Recognition of an archaeal KEOPS complex subunit by an antibody Fv

The target was a KEOPS complex subunit from unclassified Candidatus Altiarchaeales: MKYRAILKTTSHDAESVAKALSVDNVQLDDLRIETRMEGDFIETTVEAENAHTFLNTLDDIIYCQMVAERAVNGGKGK

The starting Fv was: VH: DVQLQESGPGLVKPSQSLSLTCSVTGYSKTSLYLINWIRQFPGNKLEWMGYIDWEGDTVYNPSLKNRVSITRDTSKNQFFLKLNSVTAEDTARYYCTRHDVRFQYWGQGTLVTVSA VL: DIVMTQSQKFMSTSVGDRVSITCKASQNVYKFLAWYQQKPGQSPKLLIYSATRRNTGVPDRFTGSGSGTDFTLTINNMKSEDLADYFCQQLYKDPVTFGAGTKLELK

The site centered on a helix running through target Ala51 to Tyr63, with Tyr3, Leu28, Asp30 and Leu31 nearby. The heavy chain covered a largely nonpolar patch around Ala51, Phe54 and Leu55, both chains met His52, and basic antibody side chains paired with Asp59 and Asp60. Antibody residues are labeled heavy or light and numbered sequentially along each chain; unlabeled residues belong to the target. All structures and effects on binding were computed, and none was tested by experiment. Each step altered the template, meaning the best design so far.

The heavy Leu34→Phe variant was set against the starting Fv, and its predicted binding was superior. Both side chains, in CDR-H1, lay against Ala51, His52 and Leu55, but the broader ring probably filled this patch better. Heavy Tyr51 gained a hydrogen bond to the Ala51 backbone and heavy Trp54 reached Ala51, although heavy His99 lost its packing against His52 and Leu55. The variant became the template.

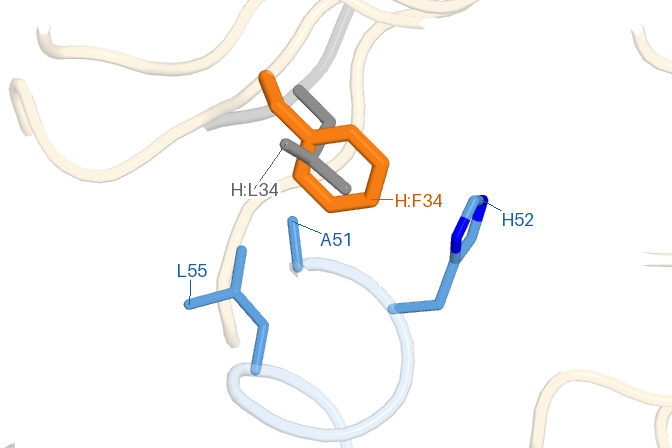
Heavy Leu34→Phe beside Ala51, His52 and Leu55, with the old side chain gray, the new one orange and target residues blue. Only one of the repeated predictions is pictured each time, with dashes for its possible hydrogen bonds; the text counts only contacts that most of the models share.

There was reason to expect that heavy Tyr51→Arg weakened binding. Arginine at this CDR-H2 position still met Ala51 and His52 and also reached Asn50, but the hydrogen bond to the Ala51 backbone disappeared. A flexible, charged chain was apparently a poor replacement for a ring bearing a hydroxyl.

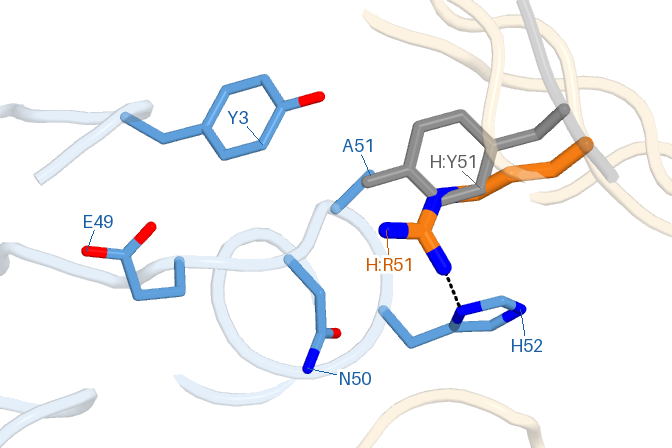
Heavy Tyr51→Arg near Asn50, Ala51 and His52.

The computed verdict on light Tyr92→Phe was essentially unchanged binding. This CDR-L3 residue bonded to Asn50 and Thr53 through its backbone, which may explain why the hydroxyl was dispensable. New contact with Leu28 brought no evident benefit, and the template kept tyrosine.

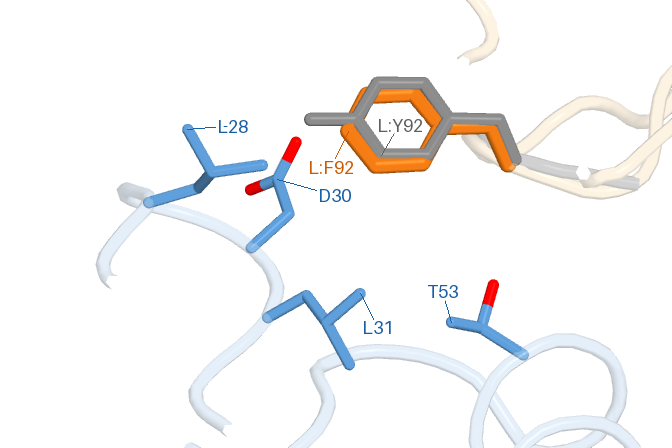
Light Tyr92→Phe with Leu28, Asp30, Leu31 and Thr53.

Light Lys31→Tyr + light Arg53→Tyr left the Fv a weaker binder in the model. The CDR-L1 lysine had formed a salt bridge with Asp60, and the CDR-L2 arginine with Asp59 and Asp60. Light Tyr31 only grazed the target, while light Tyr53 hydrogen-bonded to Asp60 and stayed against Tyr63. Lost charge pairing was the likely cost, though neither substitution was tried alone.

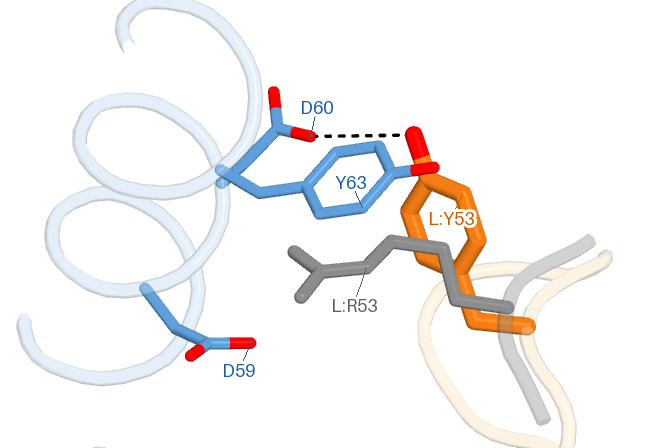
Light Arg53→Tyr beside Asp59, Asp60 and Tyr63.

For the Fv carrying heavy Leu32→Ile + heavy Phe34→Leu + heavy Trp54→Phe, predicted association was disfavored relative to the template. The tryptophan had spanned Tyr3, Ala51, Phe54 and Leu55, whereas phenylalanine scarcely reached Tyr3. Heavy Ile32 made little contact with Leu55, and heavy Tyr51 lost its bond to Ala51. Together the substitutions seemed to loosen the cover over the nonpolar patch.

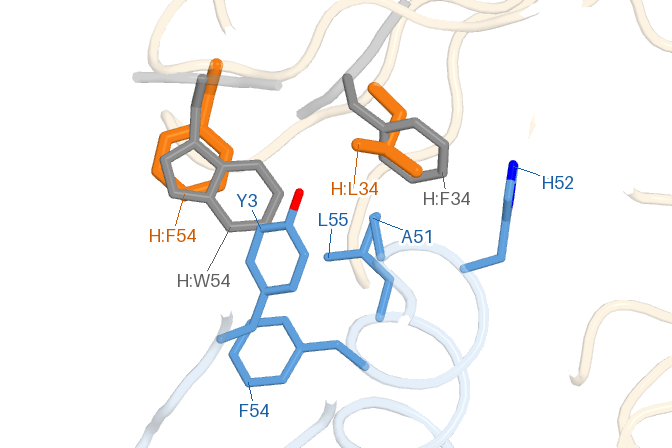
Heavy Phe34→Leu + heavy Trp54→Phe with Tyr3, Ala51, His52, Phe54 and Leu55.

The next step assessed heavy Leu32→Gly + heavy Asp100→Glu, and modeled binding was weaker than the template's. Glycine gave up the leucine's packing against Leu55, while either acid at heavy position 100 hardly met the target. Heavy Trp54 also lost contact with Ala51 and Leu55, and light Lys93 its salt bridge to Asp30. Thinner packing around Leu55 plausibly contributed.

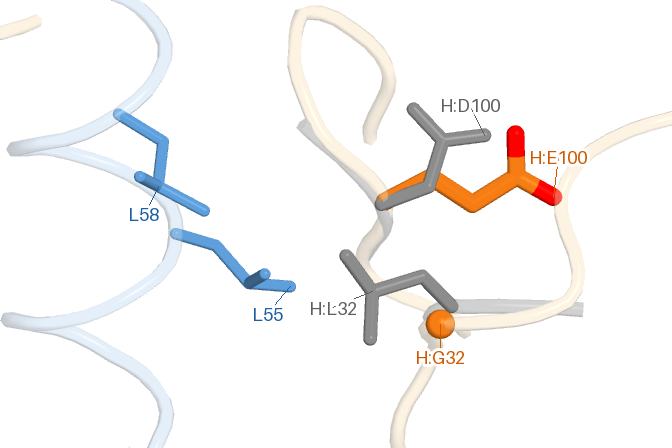
Heavy Leu32→Gly + heavy Asp100→Glu near Leu55 and Leu58.

When light Tyr92→Ile was set against the template, its predicted binding was inferior. The backbone bonds to Asn50 and Thr53 survived, but neighboring light Lys93 no longer paired with Asp30, and heavy Trp54 left Ala51. Since phenylalanine had been tolerated, a β-branched side chain may have supported the loop less well than a ring.

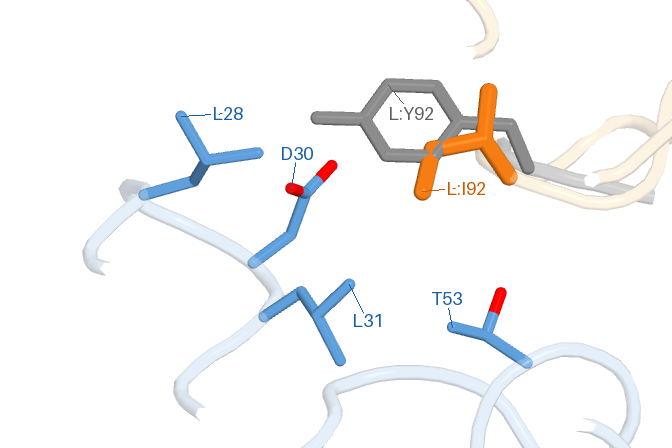
Light Tyr92→Ile with Leu28, Asp30, Leu31 and Thr53.

Heavy Phe34→Leu + heavy Trp54→Phe was expected to make binding weaker. The smaller ring at heavy position 54 retained only Tyr3, and the bond from heavy Tyr51 to Ala51 was again lost. This pair was therefore unfavorable even with heavy Leu32 retained, probably through reduced nonpolar burial.

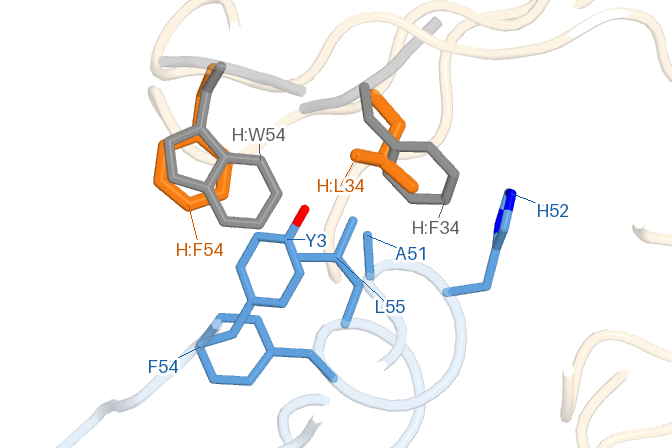
Heavy Phe34→Leu + heavy Trp54→Phe near Tyr3, Ala51, His52 and Leu55.

For heavy Tyr33→Ser + heavy Phe34→Tyr + light Tyr30→Phe, the verdict was little change in predicted binding. Heavy position 33 remained peripheral, and light Phe30 still rested on Leu28. Heavy Tyr34 kept the ring's packing and added a hydrogen bond to His52, but heavy Asn36 lost its own, and the CDR-L3 backbone lost its bonds to Thr53. Gains and losses may have canceled, and the template stood.

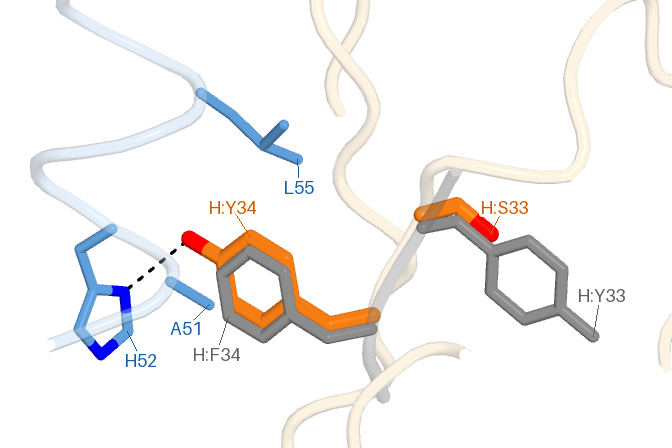
Heavy Phe34→Tyr + heavy Tyr33→Ser beside Ala51, His52 and Leu55.

Heavy Val101→Ile + light Ser50→Leu left the Fv a stronger predicted binder. In CDR-H3, isoleucine met Leu58 and Asp59 as valine had. In CDR-L2, serine had merely brushed Asp60, whereas leucine lay against Asn56 and Asp60. Modest enlargement presumably filled spare room, although the separate contributions were unresolved. Both substitutions entered the template.

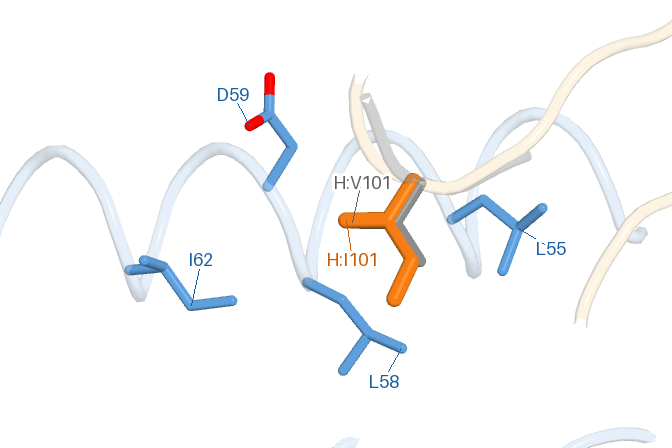
Heavy Val101→Ile with Leu55, Leu58, Asp59 and Ile62.

With heavy Asp57→Tyr, modeled association was on par with the template. Either side chain at this CDR-H2 position rested against Lys2, suggesting that the contact did not depend on a negative charge. The substitution was not adopted at this step.

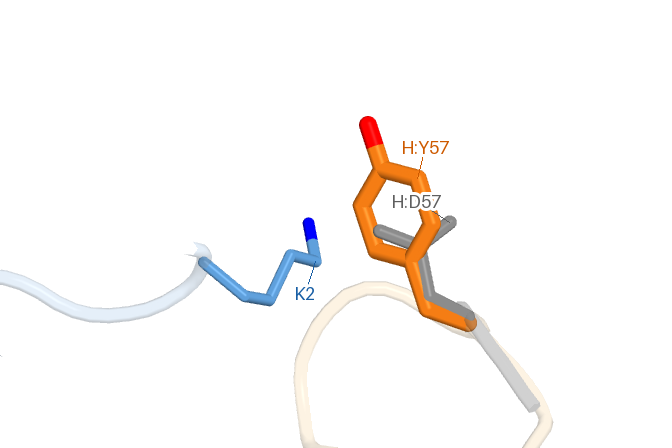
Heavy Asp57→Tyr beside Lys2.

The variant assessed next carried heavy Phe34→Trp + light Phe32→Tyr + light Arg53→Asn, and its predicted binding was far weaker. The complex could not be modeled reliably, so no new contacts could explain the result. The substitutions touched the Ala51 patch, the light-chain packing against Leu31, Thr53 and Asn56, and the pairing with Asp59 and Asp60 all at once, and none could be singled out.

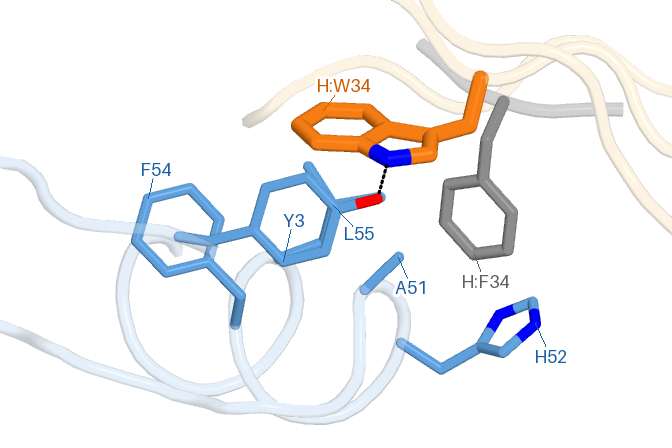
Heavy Phe34→Trp with Tyr3, Ala51, His52, Phe54 and Leu55.

Heavy Phe34→Leu alone was compared with the template, and its computed binding proved inferior. Leucine still touched Ala51, His52 and Leu55, but heavy Tyr51 lost its bond to Ala51, heavy Leu32 parted from Leu55, and heavy Trp48 from His52. Mirroring the first step, this suggested that the ring helped to seat its neighbors.

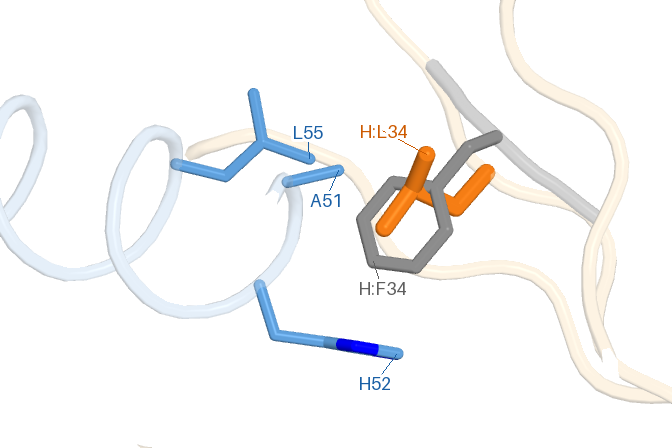
Heavy Phe34→Leu beside Ala51, His52 and Leu55.

There were grounds to expect that heavy Tyr33→Asp + light Leu50→Phe weakened binding. Light Phe50 kept contact with Asp60 but not Asn56, and light Lys31 lost its salt bridge to Asp60. Heavy position 33 stayed marginal, yet adjacent heavy Leu32 came away from Leu55. An ill-fitting ring, the new charge, or both could have been responsible.

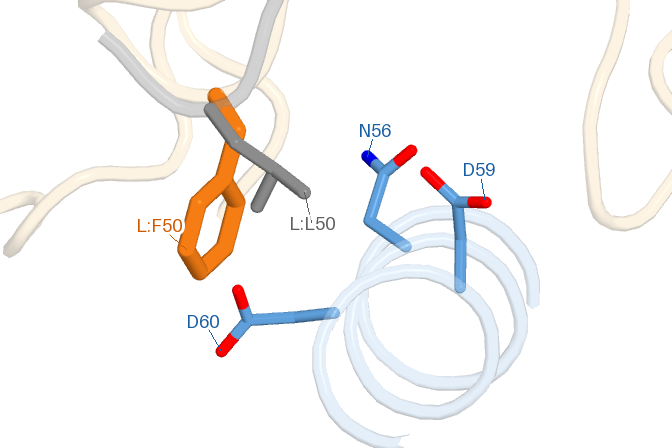
Light Leu50→Phe near Asn56, Asp59 and Asp60.

The modeled verdict on heavy Ile101→Tyr was reduced binding. Tyrosine kept Asp59 and exchanged Leu58 for Leu55 and Ile62, while heavy Asp57 gained a salt bridge to Lys2. These contacts did not readily explain the decline, though valine and isoleucine had both reached Leu58 and perhaps fitted the space better.

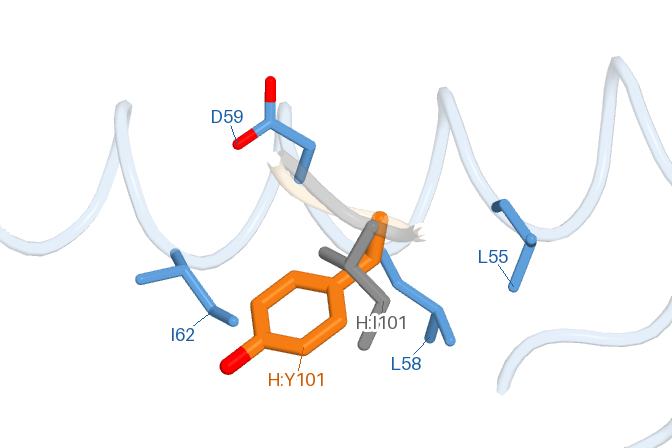
Heavy Ile101→Tyr with Leu55, Leu58, Asp59 and Ile62.

For the Fv carrying heavy Asn36→Phe + heavy Asp57→Tyr + light Tyr30→Leu, predicted association was favored over the template. Heavy Phe36 replaced a hydrogen bond to His52 with packing, while heavy Tyr57 and light Leu30 preserved the contacts with Lys2 and Leu28, respectively. The light Leu91 backbone gained a bond to His52, and heavy Ile101 reached Leu55. Closer enclosure of His52 was a plausible cause, but only the heavy 57 substitution had been tried alone, to little effect. All three were retained.

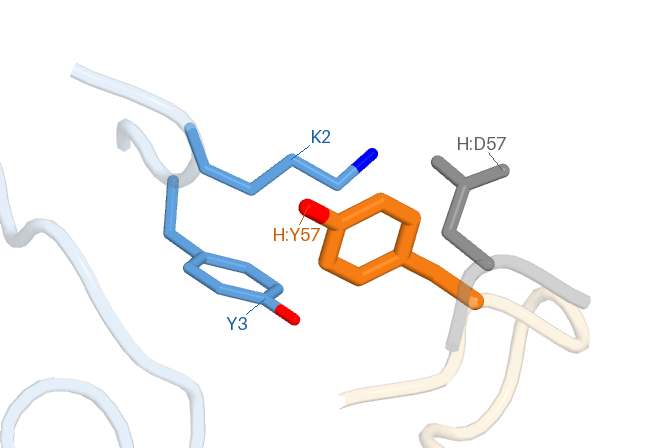
Heavy Asp57→Tyr beside Lys2 and Tyr3.

The best design overall thus combined heavy Leu34→Phe + heavy Asn36→Phe + heavy Asp57→Tyr + heavy Val101→Ile + light Tyr30→Leu + light Ser50→Leu, and was predicted to bind far better than the starting Fv. Its sequence was: VH: DVQLQESGPGLVKPSQSLSLTCSVTGYSKTSLYFIFWIRQFPGNKLEWMGYIDWEGYTVYNPSLKNRVSITRDTSKNQFFLKLNSVTAEDTARYYCTRHDIRFQYWGQGTLVTVSA VL: DIVMTQSQKFMSTSVGDRVSITCKASQNVLKFLAWYQQKPGQSPKLLIYLATRRNTGVPDRFTGSGSGTDFTLTINNMKSEDLADYFCQQLYKDPVTFGAGTKLELK

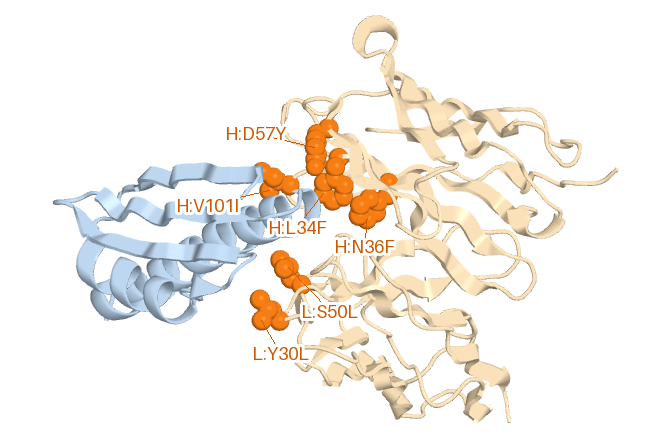
The whole final complex, with the target pale blue, the Fv pale orange and side chains that differ from the start as orange spheres.

The predictions favored close, largely aromatic cover over Ala51, His52 and Leu55. The clearest evidence was for phenylalanine at heavy 34 and tyrosine at heavy 51, while heavy Trp54, heavy Leu32 and heavy Phe36 drew support only from combined substitutions. Farther along the helix, the models preferred medium aliphatic side chains at heavy 101 and light 50, with basic residues at light 31 and light 53 facing Asp60 and Asp59. Light 92 accepted either tyrosine or phenylalanine, and heavy 57 and light 30 appeared permissive. The predictions argued against leucine at heavy 34, arginine at heavy 51, tyrosine at heavy 101 and isoleucine at light 92, and against combinations that thinned the packing around Leu55 or removed positive charge opposite the target's aspartates.